The target is a heme NO-binding domain-containing protein from Myxococcota.

Target sequence: MLGVVFTELVEMIEGELPAGEAEAVIQPGSLSRGGAYTALGRYPAEELVGIVQRLAAHSGQPLEHWLRAFGAHLLPRFMERWPALFEGVESAFDLLEGLEDRVHATVRRLYPQAELPRFEVRRDGDRELVLVYRSERAMADLARGLLEAAVAHWGEPMEIGEEDLSGGARTEVRFTLRSRSP

Starting nanobody, numbered sequentially along the chain: QVQLVESGGGLVQAGGSLKVSCAASGRTISLYSLAWFRQAPGKEREFVSGISFLGRTYYADSVKGRFTISRDNTKNTVSLQMDSLKPEDTAVYYCAASLGSSSRIESESRWNYWGQGTQVTVSS

Predicted starting complex, target first:
Amino acid sequence: MLGVVFTELVEMIEGELPAGEAEAVIQPGSLSRGGAYTALGRYPAEELVGIVQRLAAHSGQPLEHWLRAFGAHLLPRFMERWPALFEGVESAFDLLEGLEDRVHATVRRLYPQAELPRFEVRRDGDRELVLVYRSERAMADLARGLLEAAVAHWGEPMEIGEEDLSGGARTEVRFTLRSRSP
Amino acid sequence: QVQLVESGGGLVQAGGSLKVSCAASGRTISLYSLAWFRQAPGKEREFVSGISFLGRTYYADSVKGRFTISRDNTKNTVSLQMDSLKPEDTAVYYCAASLGSSSRIESESRWNYWGQGTQVTVSS
């Protein structure tokens, strides 16, 4: 997993918790790196999940809450960091429709061994978009947060529905984004 | 993009109270962190108070205990209740917004969207 995902998780936690509490949540998970996370580093995905699990335990909010909050935090931070990847994107639907071809293709070209979730996207104009999320990591709540941030960024009045197609494993989740404006 | 308009500024005597509000349009603020900054004549703009998109509040030491920030996501507003006002609180008060959260809430560069400001004058 890219180090920038970890540095942004640290950034969010330090923005939401007092310093001593933030340190207690973050530091136990850093054994694999021997120090602080760096944006250019590479770290195990399990280490990210471990930090979020400790955050959930600390706050009394479930793991899903924090994964969703983190997804919502990530999108604007990536738009700020890599504006060229979002050039010409004018709506949440434009972003999501181009996710595999524009964003994931660029990441795979730069990082050939990157493990990326797979998306299947079907769009019906500006009324509806259906996105099927597939990943072995079962991090669909992070994907949900990214979708919410995309909708919020373009100010689109939408409903986001979700359905687990994998019998509770959350390895295959269908998201349905519907415009509230008929 | 979000547009921010401040209101509620004015003239008040020292020891008095005033509430400034910021109305957001173009976007819902539910995933935005929000802040108030202020700028007195001849000084740099400084952080006053902030509220993260997840609800954590922050206060500069000079206003802690006297000012209260709040947000109302259904009305799309952020407000700053200012009590026990002092002449040194005289400034233009600016509303600021950005998506997500950050430990750098006191830095101006953290904030992507800014209002035009509202004048608060505290007379001695």

All structures here are computed, and so is every verdict on whether a swap helps, hurts or preserves binding; nothing is measured.

## Variant 1: Ser101 in CDR3

S101I gives a poorer predicted binder than the starting sequence. The binder's Ser101 rests against the target's Met12 and Glu16, hydrogen-bonding to Glu16 and, through its backbone, to His73. Isoleucine adds bulk and has no hydroxyl to offer the acid, which may be why the variant cannot be placed reliably on the target. The parent sequence stays.

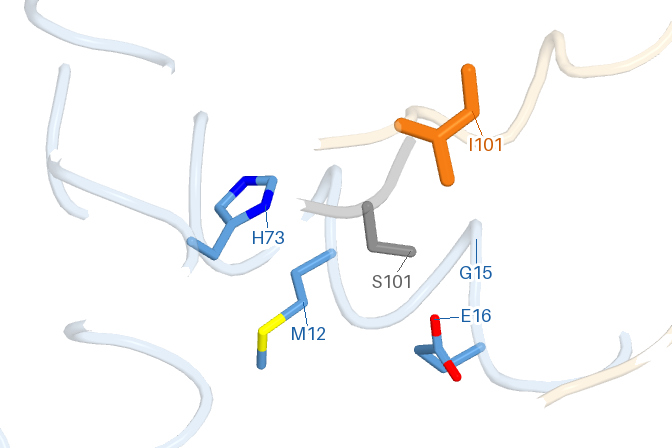
S101I beside the target's Met12, Gly15, Glu16 and His73, with the old side chain gray, the new one orange and target residues blue, as in all close-ups. Dashes in these pictures mark polar contacts in a single prediction; the text goes by what most predictions agree on, which may be fewer bonds.

## Variant 2: CDR1 and CDR2 together

G26M/S52G/R56G ranks far lower and is dropped. In the parent sequence, Gly26 only grazes the target's Gly155, but Ser52 hydrogen-bonds to the target's Glu16, and Arg56 lies against Glu16 and Pro18 while bonding to the Leu17 backbone. Glycines strip away both CDR2 side chains, a plausible cause, though the binding mode is uncertain and no swap is isolated.

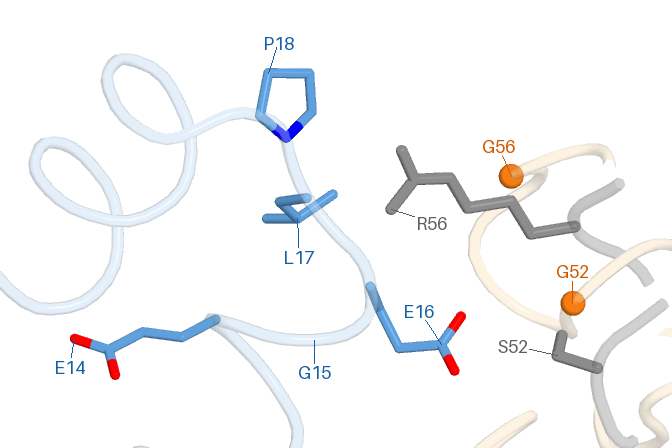
R56G and S52G near target residues Glu14 through Pro18.

## Variant 3: Ser52 in CDR2

With S52H, the nanobody is expected to be a much weaker binder. Histidine can donate a hydrogen bond, but its ring probably cannot fit where serine's small hydroxyl meets the target's Glu16. No dependable model of the complex emerges, and Ser52 stays.

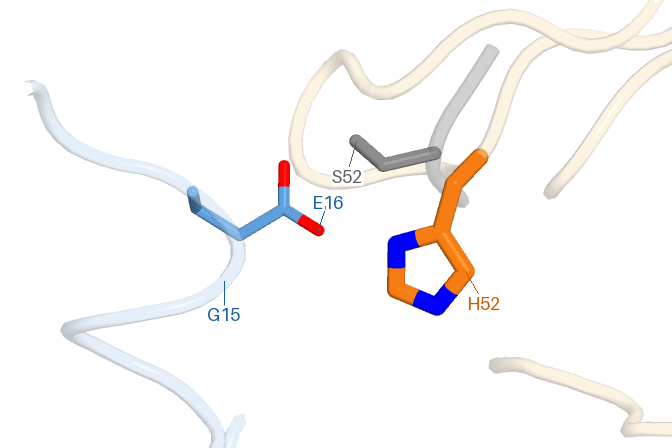
S52H with the target's Gly15 and Glu16.

## Variant 4: CDR2 and CDR3 together

S52K/R56Y/S103K is a far poorer predicted binder and is discarded. Lysines might seem suited to this acidic patch, but they replace short serines: Ser52 bonds to the target's Glu16, while Ser103 touches Glu14 and bonds to Glu11 through its backbone. The arginine that reaches the target's Leu17 backbone goes too. With no clear docking position, the blame cannot be divided.

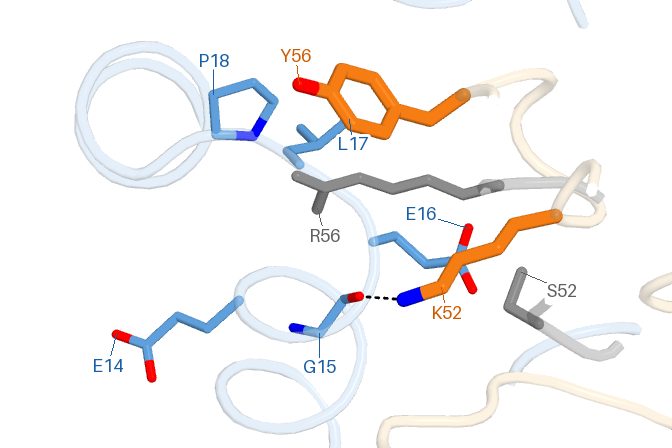
R56Y and S52K alongside target residues Glu14 through Pro18.

## Variant 5: Gly100 in CDR3

G100L ranks far below the parent sequence, which stays. The binder's Gly100 only brushes the target's His73 and Pro76, so its contacts explain little, and the variant's placement is unresolved. The loop may need glycine's backbone freedom, or may simply lack room for a side chain.

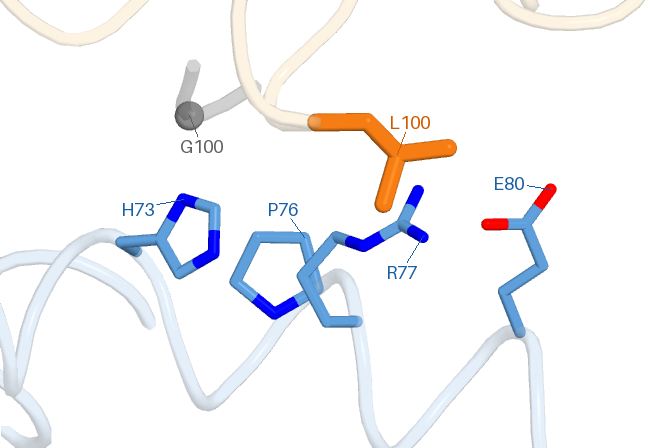
G100L laid onto the parent sequence's pose, with the target's His73, Pro76, Arg77 and Glu80.

## Variant 6: Leu99 in CDR3

L99V is a better predicted binder and becomes the parent sequence. Leucine lies against the target's Pro76 and His153; valine keeps Pro76 and trades His153 for Arg77 and Glu80. A shorter hydrophobic side chain may let CDR3 settle more closely along the helix carrying those residues.

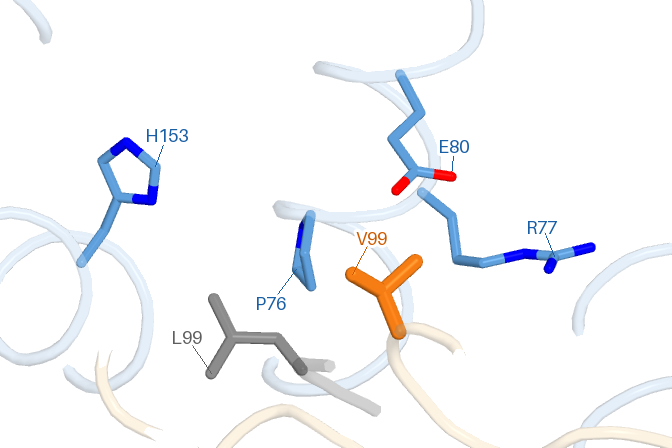
L99V among the target's Pro76, Arg77, Glu80 and His153.

## Variant 7: Phe53 in CDR2

F53Y is expected to be a much weaker binder than the new parent sequence. The binder's Phe53 sits on the target's Ala72 and His73. Tyrosine adds only a hydroxyl, yet the modelled arrangement becomes unreliable, suggesting that the ring tip has no space or no partner for a polar group. Phenylalanine is retained.

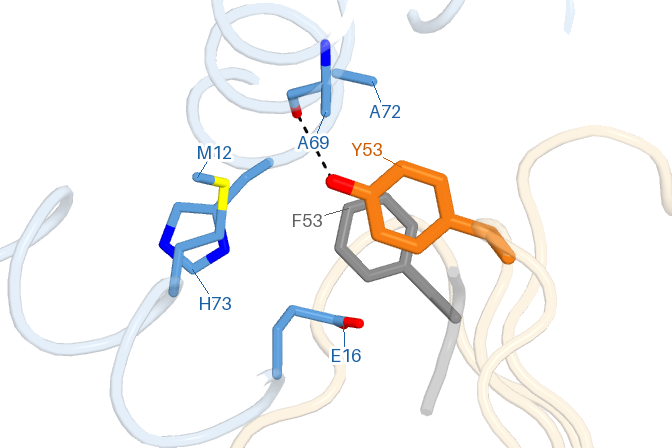
F53Y with the target's Met12, Glu16, Ala69, Ala72 and His73.

## Variant 8: Leu31 in CDR1

L31F ranks higher and is carried forward. Leucine touches the target's Pro76, Ala149, Ala152 and His153, whereas phenylalanine keeps those alanines and reaches Ala72 and Glu148 instead of Pro76 and His153. Small alanine side chains plausibly leave a shallow surface that a flat ring covers well. The gain comes even though the binder's Arg56 loses a hydrogen bond to the target's Glu16 backbone.

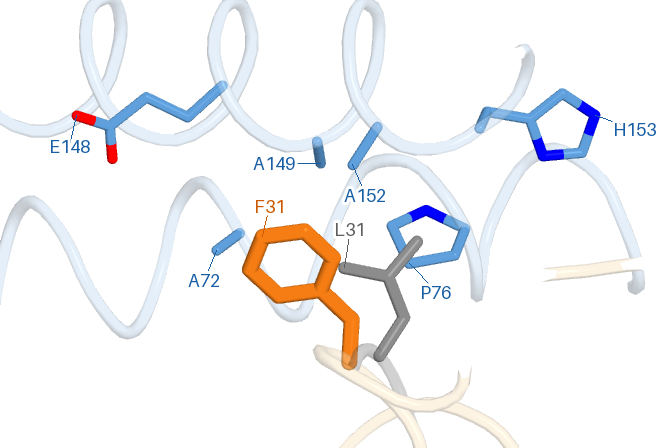
L31F amid the target's Ala72, Pro76, Glu148, Ala149, Ala152 and His153.

## Variant 9: Ser103 in CDR3

S103Q makes a poorer predicted binder, so serine stays. In the current parent sequence, Ser103 hydrogen-bonds to the target's Glu11 through both backbone and side chain. Glutamine still touches Glu11 and Glu14 but loses those bonds, perhaps because it is too long for the same geometry. The binder's Asn112 also loses its bond to the target's Glu80.

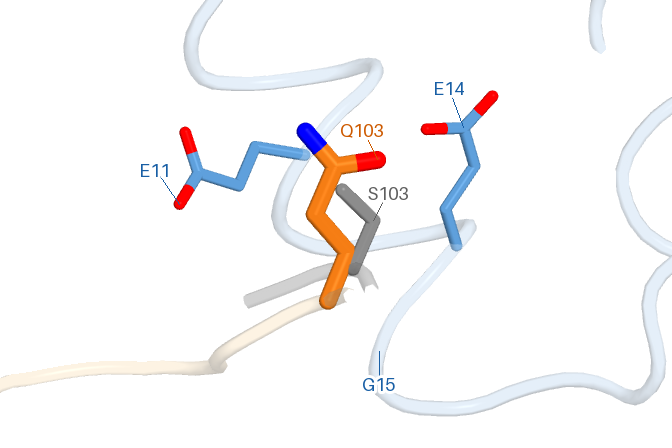
S103Q next to the target's Glu11, Glu14 and Gly15.

## Variant 10: positions 54, 101 and 102

L54M/S101N/S102R ranks about level with the parent sequence and is not adopted. Met54 keeps leucine's contacts with the target's Glu16, Trp66 and Ala69 and adds His65. Asn101 preserves serine's hydrogen bonds to the target's Glu16 and His73 and adds one to the Met12 backbone. Arg102 turns a hydrogen bond with the target's Glu11 into a salt bridge, but sits near the like-charged Arg77.

Elsewhere on the binder, Arg56 regains its bond to the target's Glu16 backbone, Arg110 is no longer close to Arg77, and Asn112 lets go of Glu80. Gains and losses may cancel.

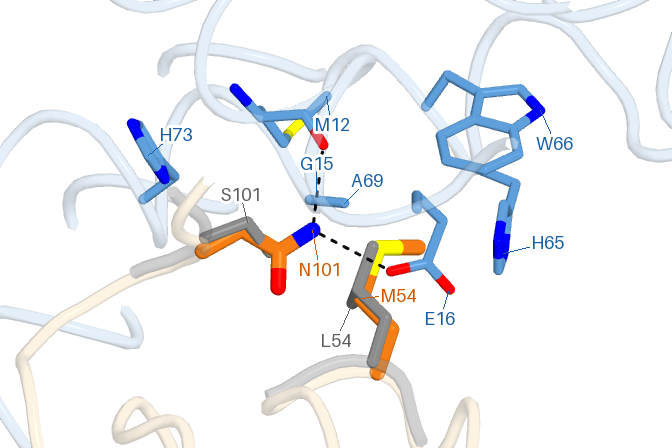
S101N and L54M with the target's Met12, Gly15, Glu16, His65, Trp66, Ala69 and His73.

## Variant 11: leucine at 101

S101L is a far poorer predicted binder and is set aside. Serine here nestles against the target's Met12, Gly15 and Glu16. Like isoleucine, leucine cannot hydrogen-bond to Glu16 through its side chain, and the complex again has no trustworthy model. Since asparagine is similar in size and was tolerated in combination, polarity probably matters more than bulk alone.

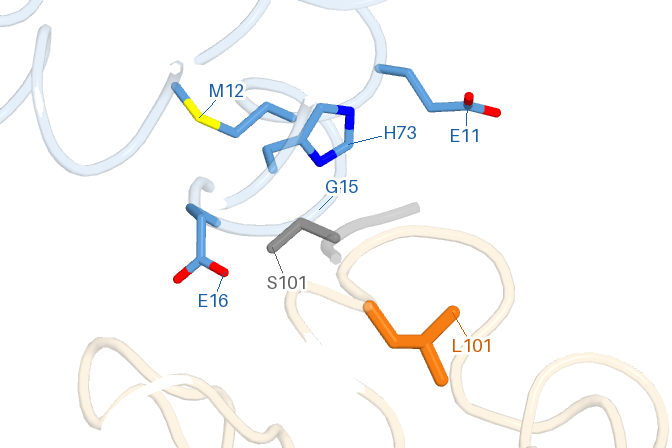
S101L near the target's Glu11, Met12, Gly15, Glu16 and His73.

## Variant 12: Leu54 in CDR2

L54Y ranks much lower, leaving the parent sequence unchanged. The binder's Leu54 fits against the target's Glu16, Trp66 and Ala69. Flexible methionine kept those contacts, but tyrosine yields no settled binding mode, so a rigid ring may be too large for the space.

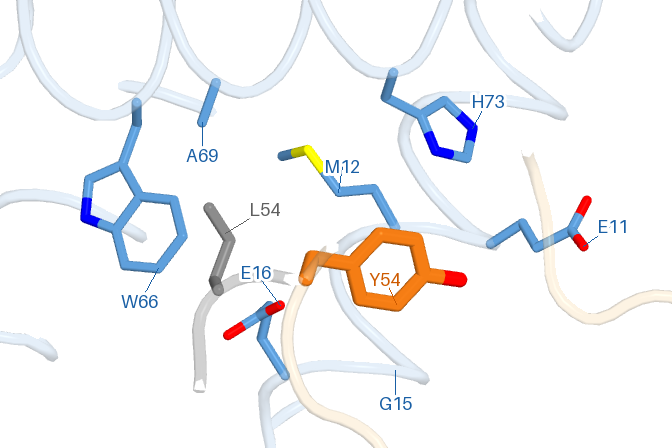
L54Y with surrounding target residues, including Glu16, Trp66 and Ala69.

## Variant 13: Arg27 in CDR1

R27K is expected to bind about as well as the parent sequence, which is kept. Arginine rests on the target's His153 and hydrogen-bonds to it, while lysine hardly reaches it. That contact apparently contributes little.

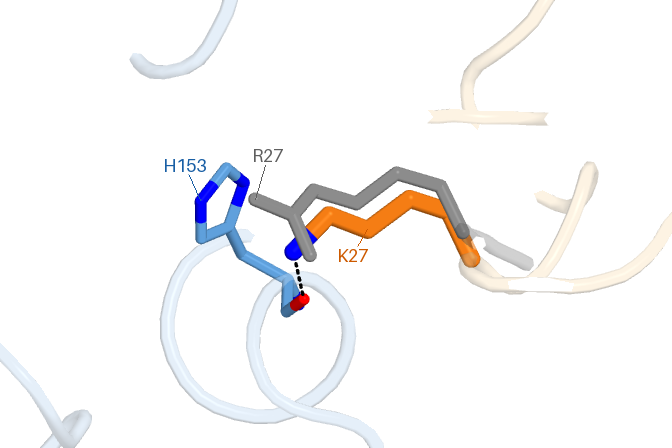
R27K and the target's His153.

## Variant 14: positions 53, 99 and 101

F53W/V99E/S101F is expected to be a far weaker binder and is not kept. Tryptophan enlarges a ring lying against the target's Met12 and His73. Glutamate brings charge to valine's spot by the target's Pro76, Arg77 and Glu80, and phenylalanine removes the hydroxyl that bonds to Glu16. Any of these could matter, and the variant's position is too uncertain to tell.

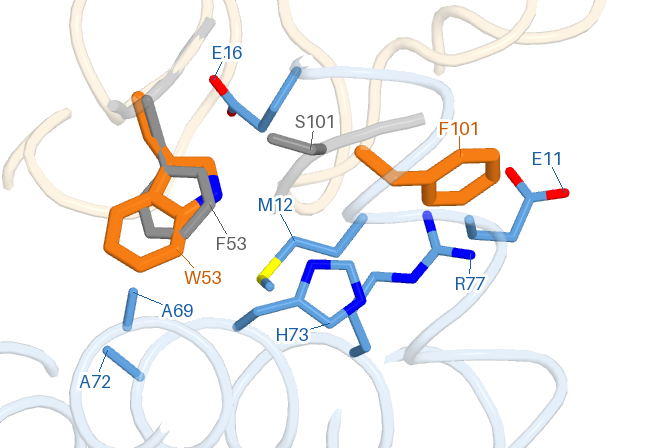
S101F and F53W laid onto the parent sequence's pose, with target residues including Met12, Glu16 and His73.

## Variant 15: positions 32, 110 and 111

Y32F/R110E/W111Y is a better predicted binder and takes over as the parent sequence. Positions 32 and 111 make no lasting target contact before or after. Arg110 has a salt bridge with the target's Glu11 but also lies near the positive Arg77; Glu110 does neither.

Elsewhere, the binder's Phe53 gains contact with the target's Ala69 and Ala72, and the Leu54 backbone bonds to Glu16, while Ser101 loses touch with Gly15. Relieved repulsion or subtly reshaped loops could explain the gain, but no single swap can be credited.

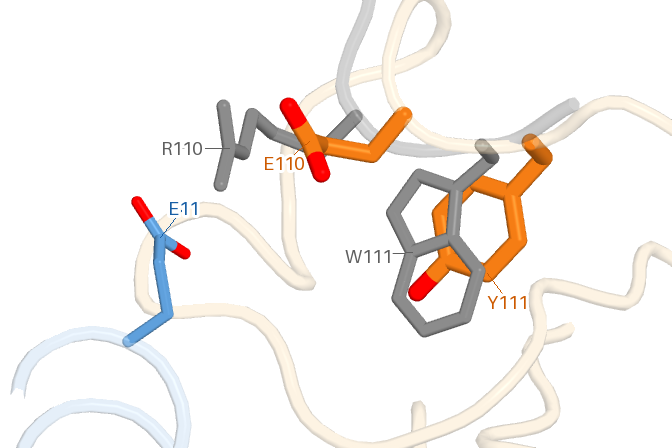
R110E and W111Y with the target's Glu11.

## Variant 16: leucine at 101 on the new parent sequence

S101L ranks far lower here too and is dropped. The binder's Ser101 now bonds through its backbone to the target's Arg77 as well as His73, and still to Glu16 through its hydroxyl. Leucine again leaves the docking unresolved, consistent with a continuing need for a polar side chain.

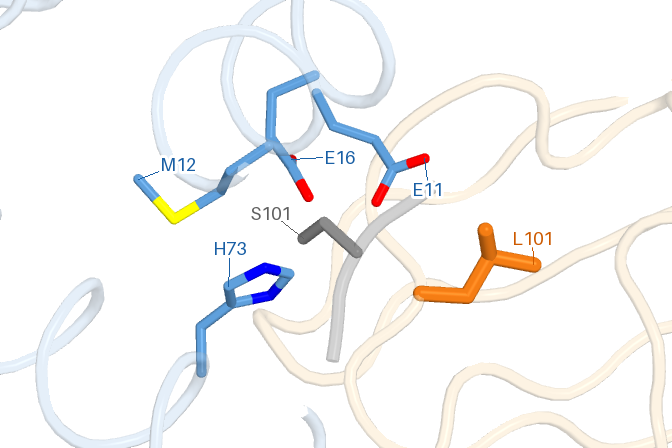
S101L with the target's Glu11, Met12, Glu16 and His73.

## Variant 17: Val99 in CDR3

V99F gives a much poorer predicted binder, so valine stays. Phenylalanine still touches the target's Pro76 and Glu80 but loses valine's packing and backbone hydrogen bond with Arg77. The binder's Tyr113 also loses its bond to the target's Glu80, and Phe53 comes off Ala69. The ring seems to prop CDR3 away from the helix, in keeping with valine outranking leucine.

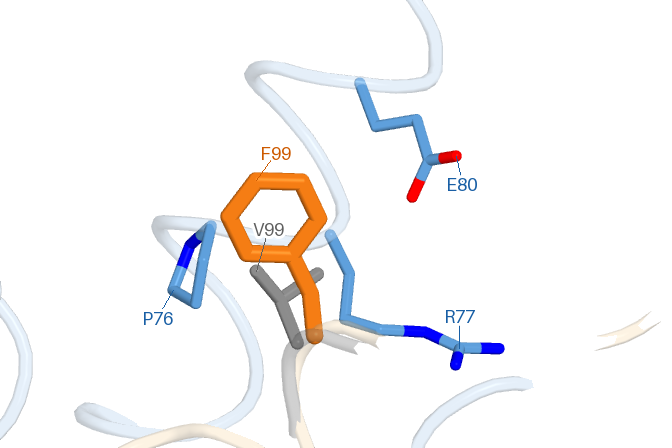
V99F against the target's Pro76, Arg77 and Glu80.

## Variant 18: three sites in CDR3

G100K/S103N/Y113W ranks far below the parent sequence and is discarded. Lysine fills the glycine position skimming the target's His73 and Arg77, asparagine replaces the serine bonded to Glu11, and tryptophan displaces the tyrosine bonded to Glu80. No reliable complex is obtained. Earlier single swaps make positions 100 and 103 suspects, without settling the cause.

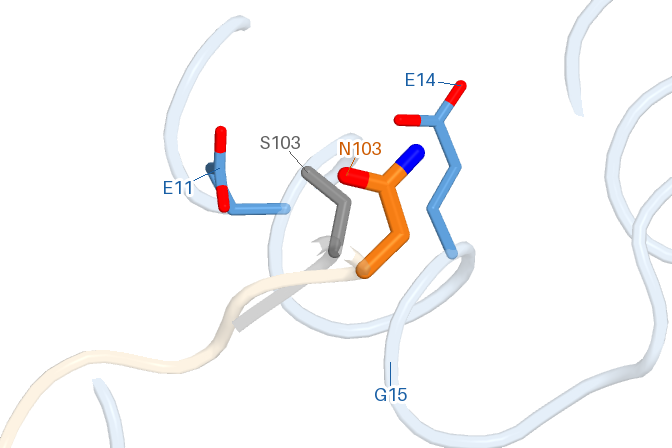
S103N laid onto the parent sequence's pose, with the target's Glu11, Glu14 and Gly15.

## What the predictions favor

The best design carries L31F/Y32F/L99V/R110E/W111Y. It is a far better predicted binder than the start, with a confidently modelled interface.

Final sequence: QVQLVESGGGLVQAGGSLKVSCAASGRTISFFSLAWFRQAPGKEREFVSGISFLGRTYYADSVKGRFTISRDNTKNTVSLQMDSLKPEDTAVYYCAASVGSSSRIESESEYNYWGQGTQVTVSS

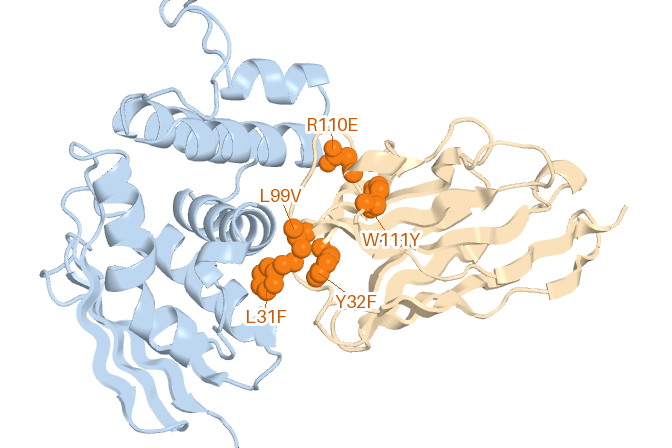
The whole final complex, with the target pale blue, the binder pale orange and side chains that differ from the start as orange spheres.

The predictions favor compact polar side chains facing the target's acidic Glu11 to Glu16 stretch: serine at binder positions 52, 101 and 103, with asparagine possibly acceptable at 101. The binder's Arg56 and Tyr58 hold the target's backbone at Leu17 and Gly15, while Asn112 and Tyr113 bond to Glu80.

Hydrophobic positions on the binder need the appropriate size: phenylalanine at 31 over the target's Ala72, Ala149 and Ala152; phenylalanine at 53 by Ala69 and His73; leucine, or perhaps methionine, at 54 by Trp66; and small valine at 99 along Pro76, Arg77 and Glu80. Position 100 is best left as glycine.

The models argue against hydrophobic side chains at 101, tyrosine at 53 or 54, larger residues at 52, 99, 100 or 103 and, more tentatively, positive charge near the target's Arg77.